# Redesigning a nanobody against an Arthrobacter transcriptional regulator

The target is a helix-turn-helix transcriptional regulator from Arthrobacter, possibly just one domain of it.

Target sequence: MNENETPQKPAAVKVLTRSEVASILGIAPKTLANWHSTGIGPPAMRLHGLVRYDEADFIAWYKACKAAS

Starting nanobody, numbered sequentially along the chain: DVQLVESGGGLVQAGGSLRVSCAASGRISSIKYIGWFRQAPGKEREFVAAIRWSDGSTYYADSVKGRFTISRDSAKNTVYLQMNSLKPEDTAVYYCAALELGSPLALLYYELFDYWGQGTQVTVSS

Here is the predicted structure of the unmutated complex.
């Protein structure tokens, strides 16, 4: 039986970085940045100039995309 | 469209074993993972185990490692969860779920899974 370490969600984390969101979606961070610049990606917020994604908003965005497809 | 049908749930004594099965049918070519979540009363669904269809890689929640084994019969598009050394805290409805996203990080988010079975009850008596 091949066993891999399951990724673990960080405790108490409610915001995600661009790299984390891109990794979850299986896309390049550059692709996610391009989506952001054209207004079609997950909603983002700025914390001290850094781009961050609220976890619940990201999930809601993803579910909305799947429903529209 | 994908259909998932679970079977094999039931009542078992603590320390015992049980195997649940999930038969997948339909347009499964887009599916990257099939796995299991469970939900105890009053709790959110939690990840249990998953198998990546392309290469058979397996993933387990820490709470079940060493006790549960996920496997597949790719000819039958069926996934099995062998549950050994069962504890009362394993009591839950076990749901089969299928995921189109290929990242193992997506396994942590039940909301991202695309298809769900109706669930099968597993009850572990003390």
């Amino acid at each position: 039986m091949n066993e891999n370490e399951t990724p673990q969600k960080p405790a108490a984390v409610k915001v995600l970085t661009r790299s984390e969101v891109a990794s979850i979606l299986g896309i390049a961070p550059k692709t996610l940045a391009n989506w952001h610049s054209t207004g079609i990606g997950p909603p983002a917020m700025r914390l001290h100039g850094l781009v961050r994604y609220d976890e619940a908003d990201f999930i809601a965005w993803y579910k909305a995309c799947k429903a529209a497809s | 469209d994908v259909q998932l049908v679970e079977s094999g749930g039931g009542l078992v004594q603590a320390g015992g074993s049980l195997r649940v099965s999930c038969a997948a049918s339909g347009r499964i070519s887009s599916i990257k993972y099939i796995g299991w979540f469970r939900q105890a009363p009053g709790k959110e669904r939690e990840f249990v185990a998953a198998i990546r269809w392309s290469d058979g890689s397996t993933y387990y929640a820490d709470s079940v490692k060493g006790r549960f084994t996920i496997s597949r019969d790719s000819a039958k598009n069926t996934v099995y969860l062998q549950m050994n050394s069962l504890k009362p805290e394993d009591t839950a409805v076990y749901y089969c779920a299928a995921l189109e996203l290929g990242s193992p990080l997506a396994l942590l988010y039940y909301e991202l899974f695309d298809y769900w079975g109706q669930g099968t009850q597993v009850t572990v008596s003390s």

All structures and binding outcomes here come from computation, and none has been measured.

## 1. S57M+L112F

The binder's Ser57, in CDR2, hydrogen-bonds to target Asn4, while its Leu112, in CDR3, rests against target Tyr62. What verdict would you give S57M+L112F for binding?

Prediction: Unfavourable; binding goes down.

The design has no reliable placement on the target. Methionine gives up serine's hydroxyl and both substitutions add bulk, so either could be responsible. The starting nanobody remains the baseline.

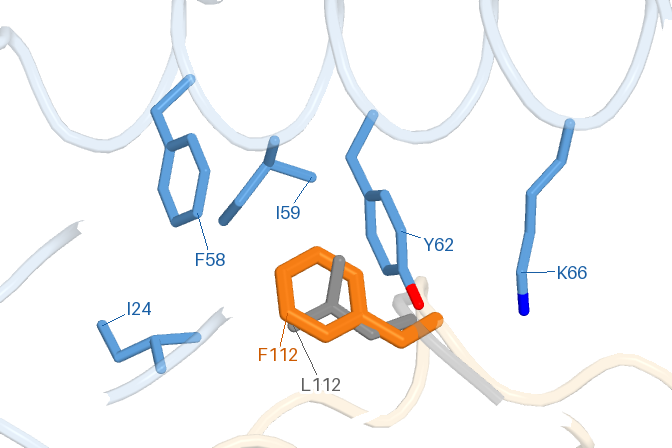
L112F near target Ile24, Phe58, Ile59, Tyr62 and Lys66, with the old side chain gray, the new one orange and target residues blue. Dashes in these pictures mark polar contacts in a single prediction; only those that persist from model to model count as bonds in the text.

## 2. S103M+L108F+E111I

In the binder's CDR3, Ser103 hydrogen-bonds to the backbone of target Ser23 and touches Ile24. Leu108 lies along target Pro7, Gln8 and Lys9, and Glu111 meets target Ile59. Is S103M+L108F+E111I affinity-enhancing, affinity-reducing or neutral?

Prediction: Affinity-reducing.

No convincing complex emerges, and the baseline stays. Exchanging polar groups for hydrophobic ones may cost more than it gains here, although phenylalanine could also fit poorly.

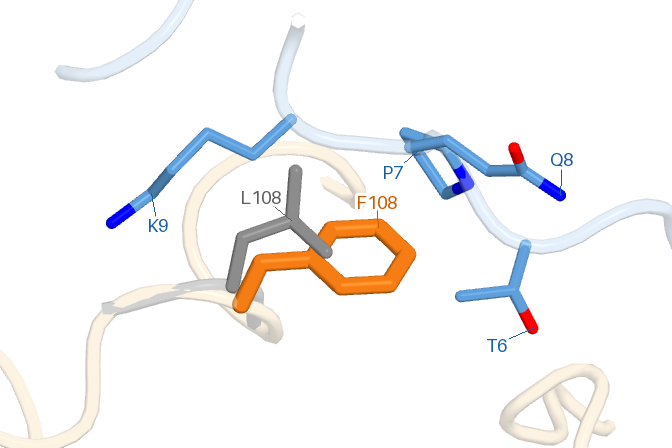
L108F laid onto the baseline's pose, beside target Thr6, Pro7, Gln8 and Lys9.

## 3. S103D+Y109I

Binder Ser103 sits at target Ser23 and Ile24. Binder Tyr109, also in CDR3, spans target Lys9, Ile24, Glu55 and Ile59, hydrogen-bonding to Glu55. If we introduce S103D+Y109I, does binding go down?

Prediction: No, it goes up.

Asp103 hydrogen-bonds to target Ser23 and nestles against it and Ile24. Ile109 retains only its packing with target Glu55 and Ile59. Elsewhere, binder Leu105 reaches target Glu20 and binder Leu112 reaches target Phe58, while binder Leu101 loses target Leu25.

Perhaps the smaller residue at 109 lets the loop settle differently, with aspartate providing a short polar anchor. Both substitutions enter the new baseline.

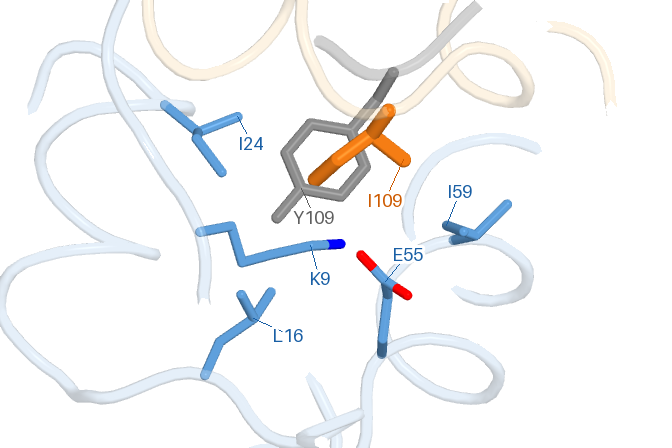
Y109I among target Lys9, Leu16, Ile24, Glu55 and Ile59.

## 4. T58N+L108H

The binder's CDR2 residue Thr58 touches target Met1, pairs backbone to backbone with Asn2 and Asn4, and also hydrogen-bonds to Asn2's backbone. Binder Leu108 now contacts target Pro7 and Gln8. Is T58N+L108H expected to enhance or reduce affinity?

Prediction: Expected to reduce it sharply.

The binding mode becomes uncertain, and the pair is dropped. Asparagine lacks threonine's beta branch, which favours an extended backbone, and histidine is a more polar neighbour for proline. Either might matter.

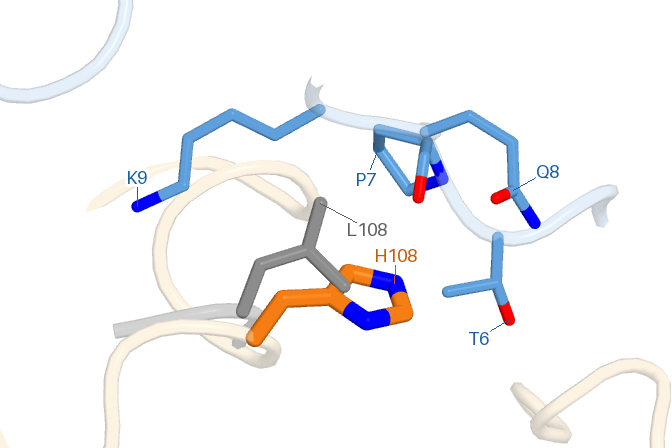
L108H superimposed on the baseline's pose, with target Thr6, Pro7, Gln8 and Lys9.

## 5. S57L+E111N

Binder Ser57 still hydrogen-bonds to target Asn4, and binder Glu111 leans on target Ile59. Does S57L+E111N disrupt association with the target?

Prediction: Yes, association is severely disrupted.

The nanobody cannot be placed with confidence, so the baseline holds. As in design 1, a large hydrophobic residue at 57 may suit the target's asparagines poorly. Shortening and neutralising residue 111 is another possible cause.

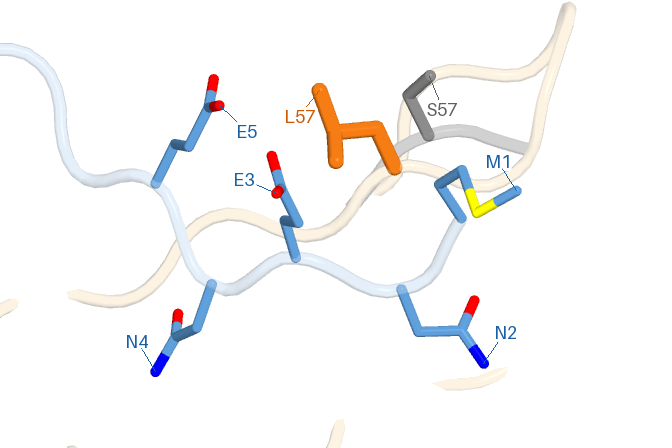
S57L alongside target Met1, Asn2, Glu3, Asn4 and Glu5.

## 6. Y59H+L101M+L105G

The binder's Tyr59, in CDR2, lies against target Asn4 and hydrogen-bonds to it. In CDR3, Leu101 meets target Tyr62, and Leu105 touches target Pro7, Glu20 and Ile24. How would you judge Y59H+L101M+L105G?

Prediction: Very unfavourable; binding falls steeply.

No dependable structure of the complex results, and nothing is kept. Glycine removes a side chain that bridges separate parts of the target, making it a plausible culprit, though the other substitutions could contribute.

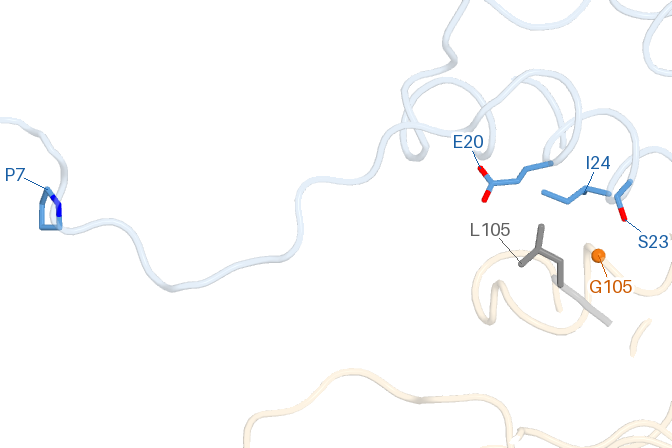
L105G near target Pro7, Glu20, Ser23 and Ile24.

## 7. S57T+T58V

Binder Ser57 and Thr58 run beside the target's N-terminus, the first bonding to Asn4 and the second to the backbone of Asn2 and Asn4. Would you classify S57T+T58V as affinity-enhancing, affinity-reducing or neutral?

Prediction: Neutral.

Thr57 touches target Asn2 and Asn4 without serine's hydrogen bond. Val58 contacts target Met1 and Glu3 and preserves the backbone pairing, despite lacking a hydroxyl. Valine's similar shape probably helps, suggesting that this pairing matters more than the side-chain bonds. The baseline is unchanged.

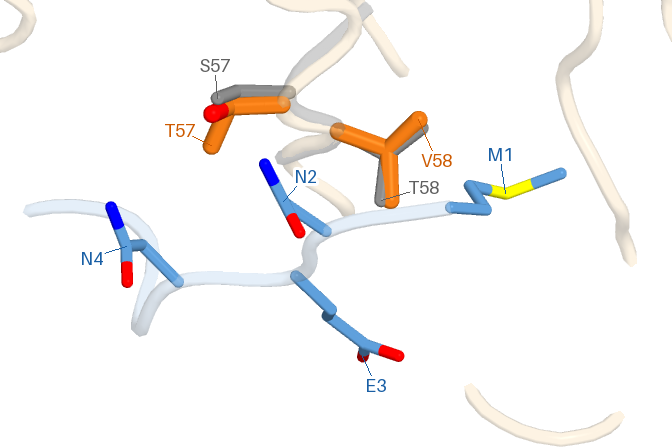
T58V and S57T beside target Met1, Asn2, Glu3 and Asn4.

## 8. Y59T+D103E

Binder Tyr59 packs and hydrogen-bonds at target Asn4. Binder Asp103 bonds to target Ser23, next to Ile24. Does binding go down with Y59T+D103E?

Prediction: Yes, it drops a long way.

The design finds no well-defined position and is set aside. Threonine cannot match tyrosine's reach, while glutamate keeps aspartate's charge but may overshoot Ser23. The pair cannot tell us which matters more.

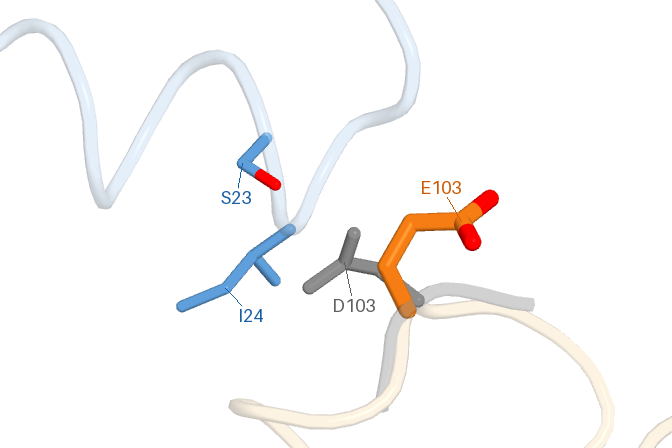
D103E overlaid on the baseline's pose, with target Ser23 and Ile24.

## 9. G56S+A106L

The binder's Gly56, in CDR2, only grazes target Met1 and Asn2. Its Ala106, in CDR3, just brushes target Ile24. Should we expect G56S+A106L to enhance or reduce affinity?

Prediction: Expected to be strongly reducing.

The modelled complex is too uncertain to read. Glycine may allow a turn that serine strains, or leucine may be too long for the space beside Ile24. Neither is carried forward.

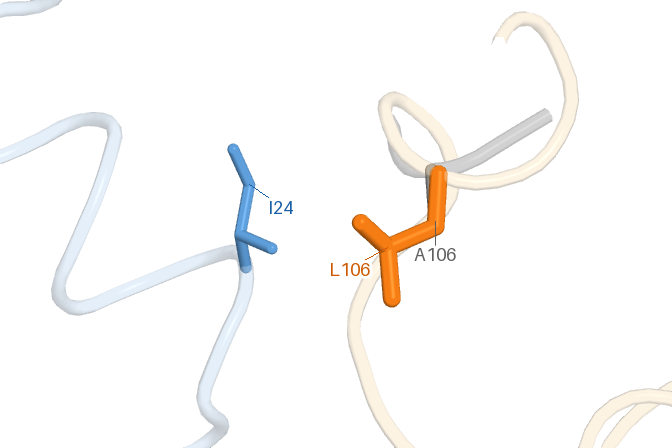
A106L next to target Ile24.

## 10. S57D+I109Y

Binder Ser57 bonds to target Asn4, and binder Ile109 sits against target Glu55 and Ile59. Does S57D+I109Y, which restores the original tyrosine, disrupt association?

Prediction: Yes, association is weakened.

Asp57 makes no lasting target contact. Tyr109 recovers target Ile24 and the Glu55 hydrogen bond, and binder Ala106 closes on Ile24. However, binder Glu100 loses its salt bridge to target Lys66, binder Leu101 leaves target Tyr62, and binder Asp103 trades its Ser23 bond for one between backbones.

The larger ring may shift CDR3, gaining locally at a cost elsewhere. The baseline stays.

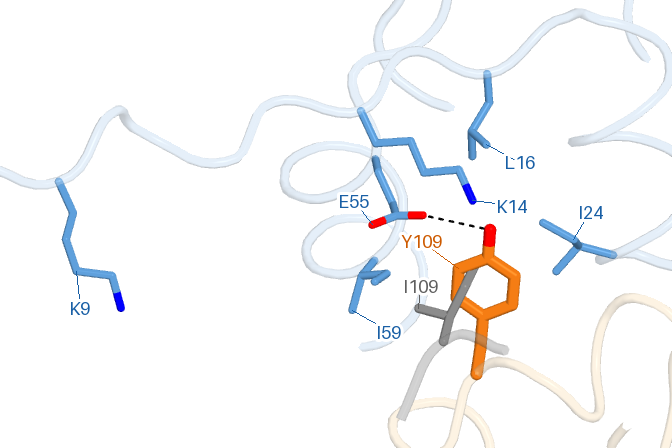
I109Y with target Lys9, Lys14, Leu16, Ile24, Glu55 and Ile59.

## 11. Y59A+E111W

Binder Tyr59 engages target Asn4, while binder Glu111 touches target Ile59. What is your verdict on Y59A+E111W?

Prediction: Strongly unfavourable; binding goes far down.

There is no trustworthy binding geometry, and the pair is discarded. Alanine removes both ring and hydroxyl, and tryptophan may crowd the target's helix. Both positions have appeared in weaker designs before, always alongside other substitutions.

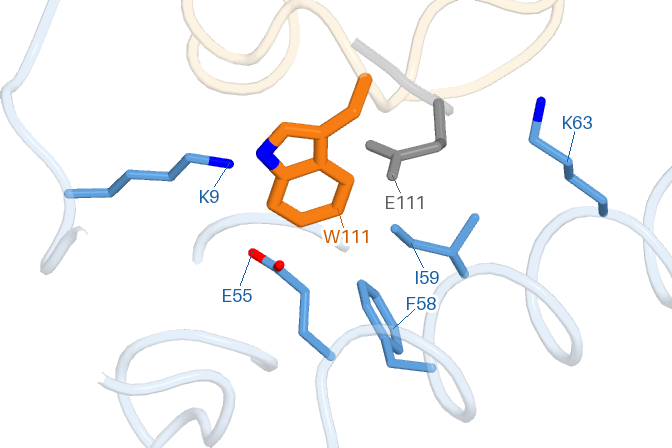
E111W near target Lys9, Glu55, Phe58, Ile59 and Lys63.

## 12. L105V+A106K

Binder Leu105 bridges target Pro7, Glu20 and Ile24, and neighbouring Ala106 lightly touches Ile24. Is L105V+A106K affinity-enhancing, affinity-reducing or neutral?

Prediction: Markedly affinity-reducing.

The nanobody's placement is unresolved, so the baseline stands. Valine may be too short to span the site, and lysine brings length and charge to a hydrophobic neighbour.

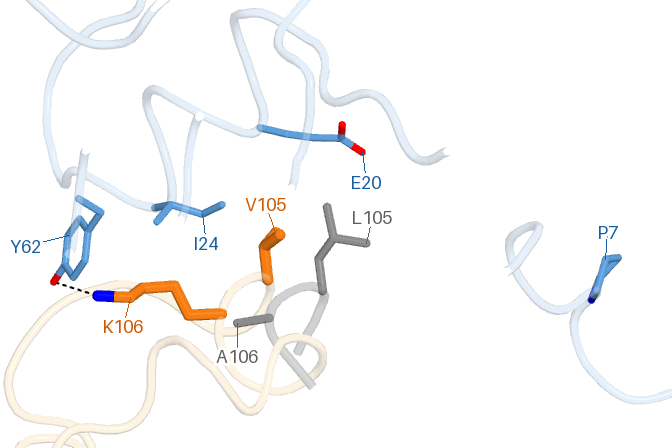
L105V and A106K with target Pro7, Glu20, Ile24 and Tyr62.

## 13. I31T+Y110W

Neither the binder's Ile31, in CDR1, nor its Tyr110, in CDR3, holds a consistent contact with the target. If we make I31T+Y110W, does binding go down?

Prediction: No, it rises.

Thr31 and Trp110 make no regular target contact either, so the contacts do not explain the gain. An effect on the binder's own loops is possible. This design becomes the baseline.

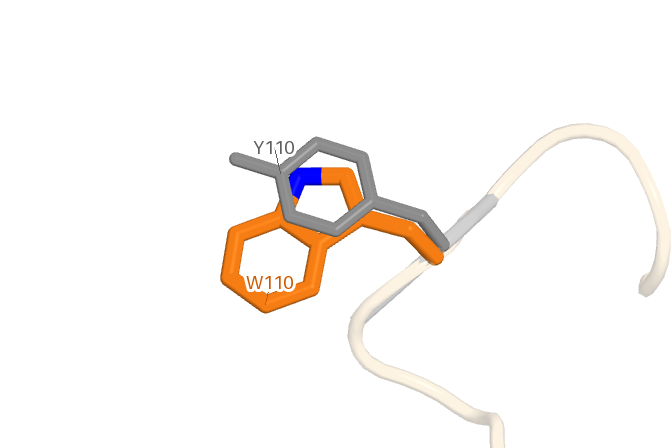
Y110W, with no target residue close enough to be drawn.

## 14. A106V+I109Y

Binder Ala106 skims target Ile24, and binder Ile109 contacts target Glu55 and Ile59. Is A106V+I109Y expected to be enhancing or reducing?

Prediction: Expected to reduce affinity.

Val106 settles against target Ile24, Tyr109 regains all its original contacts, and binder Glu111 reaches target Lys63. Yet binder Glu100 again loses target Lys66, and binder Asp103 again switches to a backbone bond with target Ser23. Binder Thr58 also loses its backbone pairing with target Asn2.

The echo of design 10 suggests that tyrosine at 109 suits this version of the loop poorly. The pair is not kept.

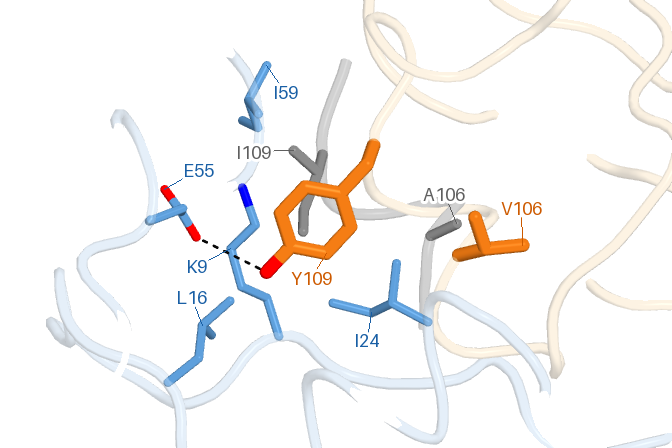
I109Y and A106V among target Lys9, Leu16, Ile24, Glu55 and Ile59.

## 15. S57D+L99A+A106V

Binder Ser57 bonds to target Asn4, Leu99 in CDR3 has no persistent target contact, and Ala106 sits at the edge of target Ile24. Does S57D+L99A+A106V disrupt association?

Prediction: No, association is promoted.

Asp57 now lies against target Asn2 and Asn4, hydrogen-bonding to Asn4 and to Asn2's backbone. Val106 meets target Ile24, Ala99 remains uninvolved, and binder Asp114 gains a hydrogen bond to target Tyr62.

Aspartate is a good hydrogen-bond acceptor and valine adds modest hydrophobic bulk. Each previously accompanied I109Y, which may have masked a benefit, though L99A could also contribute here. All three join the baseline.

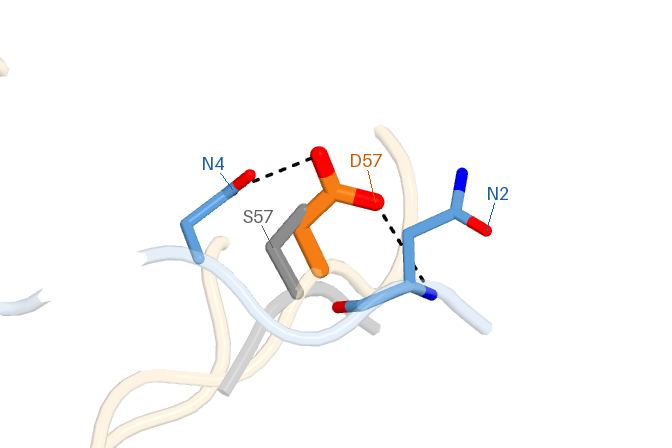
S57D beside target Asn2 and Asn4.

## 16. D57S+L105V

Binder Asp57 bonds to target Asn2 and Asn4, while binder Leu105 spans target Pro7, Glu20 and Ile24. How would you rate D57S+L105V for binding?

Prediction: Highly unfavourable; binding drops sharply.

Ser57 makes only glancing contact with target Asn4, and Val105 keeps just Ile24. Binder Pro104 loses target Pro7, and binder Ile109 loses target Glu55. Since serine served in earlier baselines and valine also appeared in design 12, shortening 105 seems the likelier main cause. The baseline is retained.

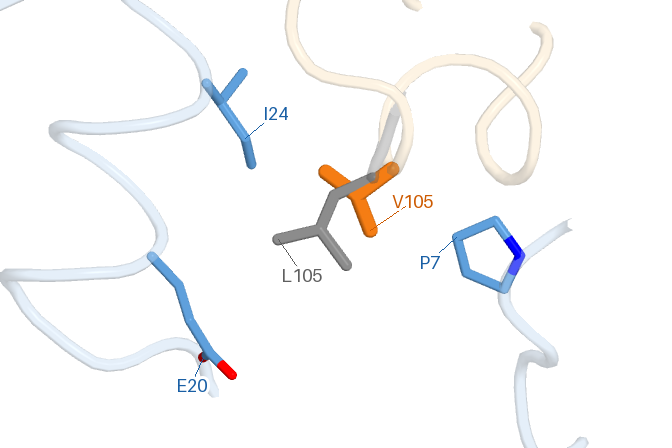
L105V near target Pro7, Glu20 and Ile24.

## The resulting design

Design 15 is the best overall, carrying I31T+S57D+L99A+S103D+A106V+Y109I+Y110W. Its predicted binding is far better than the starting nanobody's, with moderate confidence in the modelled interface.

Final sequence: DVQLVESGGGLVQAGGSLRVSCAASGRISSTKYIGWFRQAPGKEREFVAAIRWSDGDTYYADSVKGRFTISRDSAKNTVYLQMNSLKPEDTAVYYCAAAELGDPLVLLIWELFDYWGQGTQVTVSS

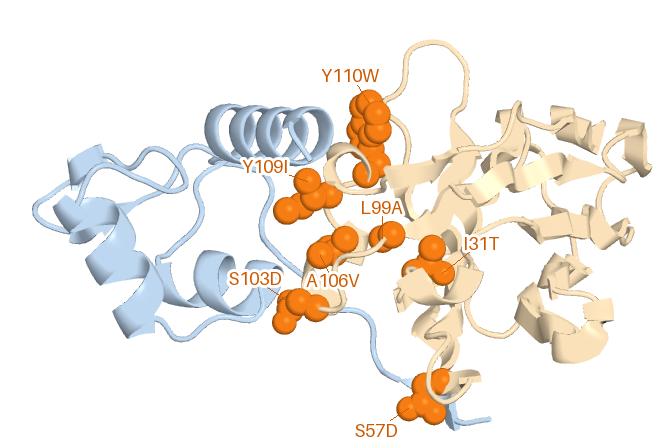
The final complex, with the target pale blue, the binder pale orange and side chains that differ from the start as orange spheres.

## What this target wants

At the target's N-terminus, the predictions favour an extended binder strand paired with Asn2 and Asn4. That means a small polar residue at binder position 57, aspartate in the best design, a beta-branched residue at 58 and tyrosine at 59. Framework residues Phe47 and Tyr60 support target Thr6.

Around target Pro7, Ser23 and Ile24, they favour a short hydrogen-bonding aspartate at binder position 103, leucine's reach at 105 and 108, and a compact hydrophobic residue at 106. Along the target helix from Glu55 to Lys66, the favoured binder offers nonpolar Leu101, Ile109 and Leu112, keeps Glu111 against Ile59, and pairs acidic Glu100 and Asp114 with Lys66. Thr31, Ala99 and Trp110 accompany predicted gains without a clear interface role.

The predictions argue against large hydrophobic residues at 57, replacing Tyr59 or Glu111, longer side chains at 103, shorter ones at 105, rings at 108, long residues at 106 and restoring Tyr109. Every design combines substitutions, so these preferences remain inferences about each position.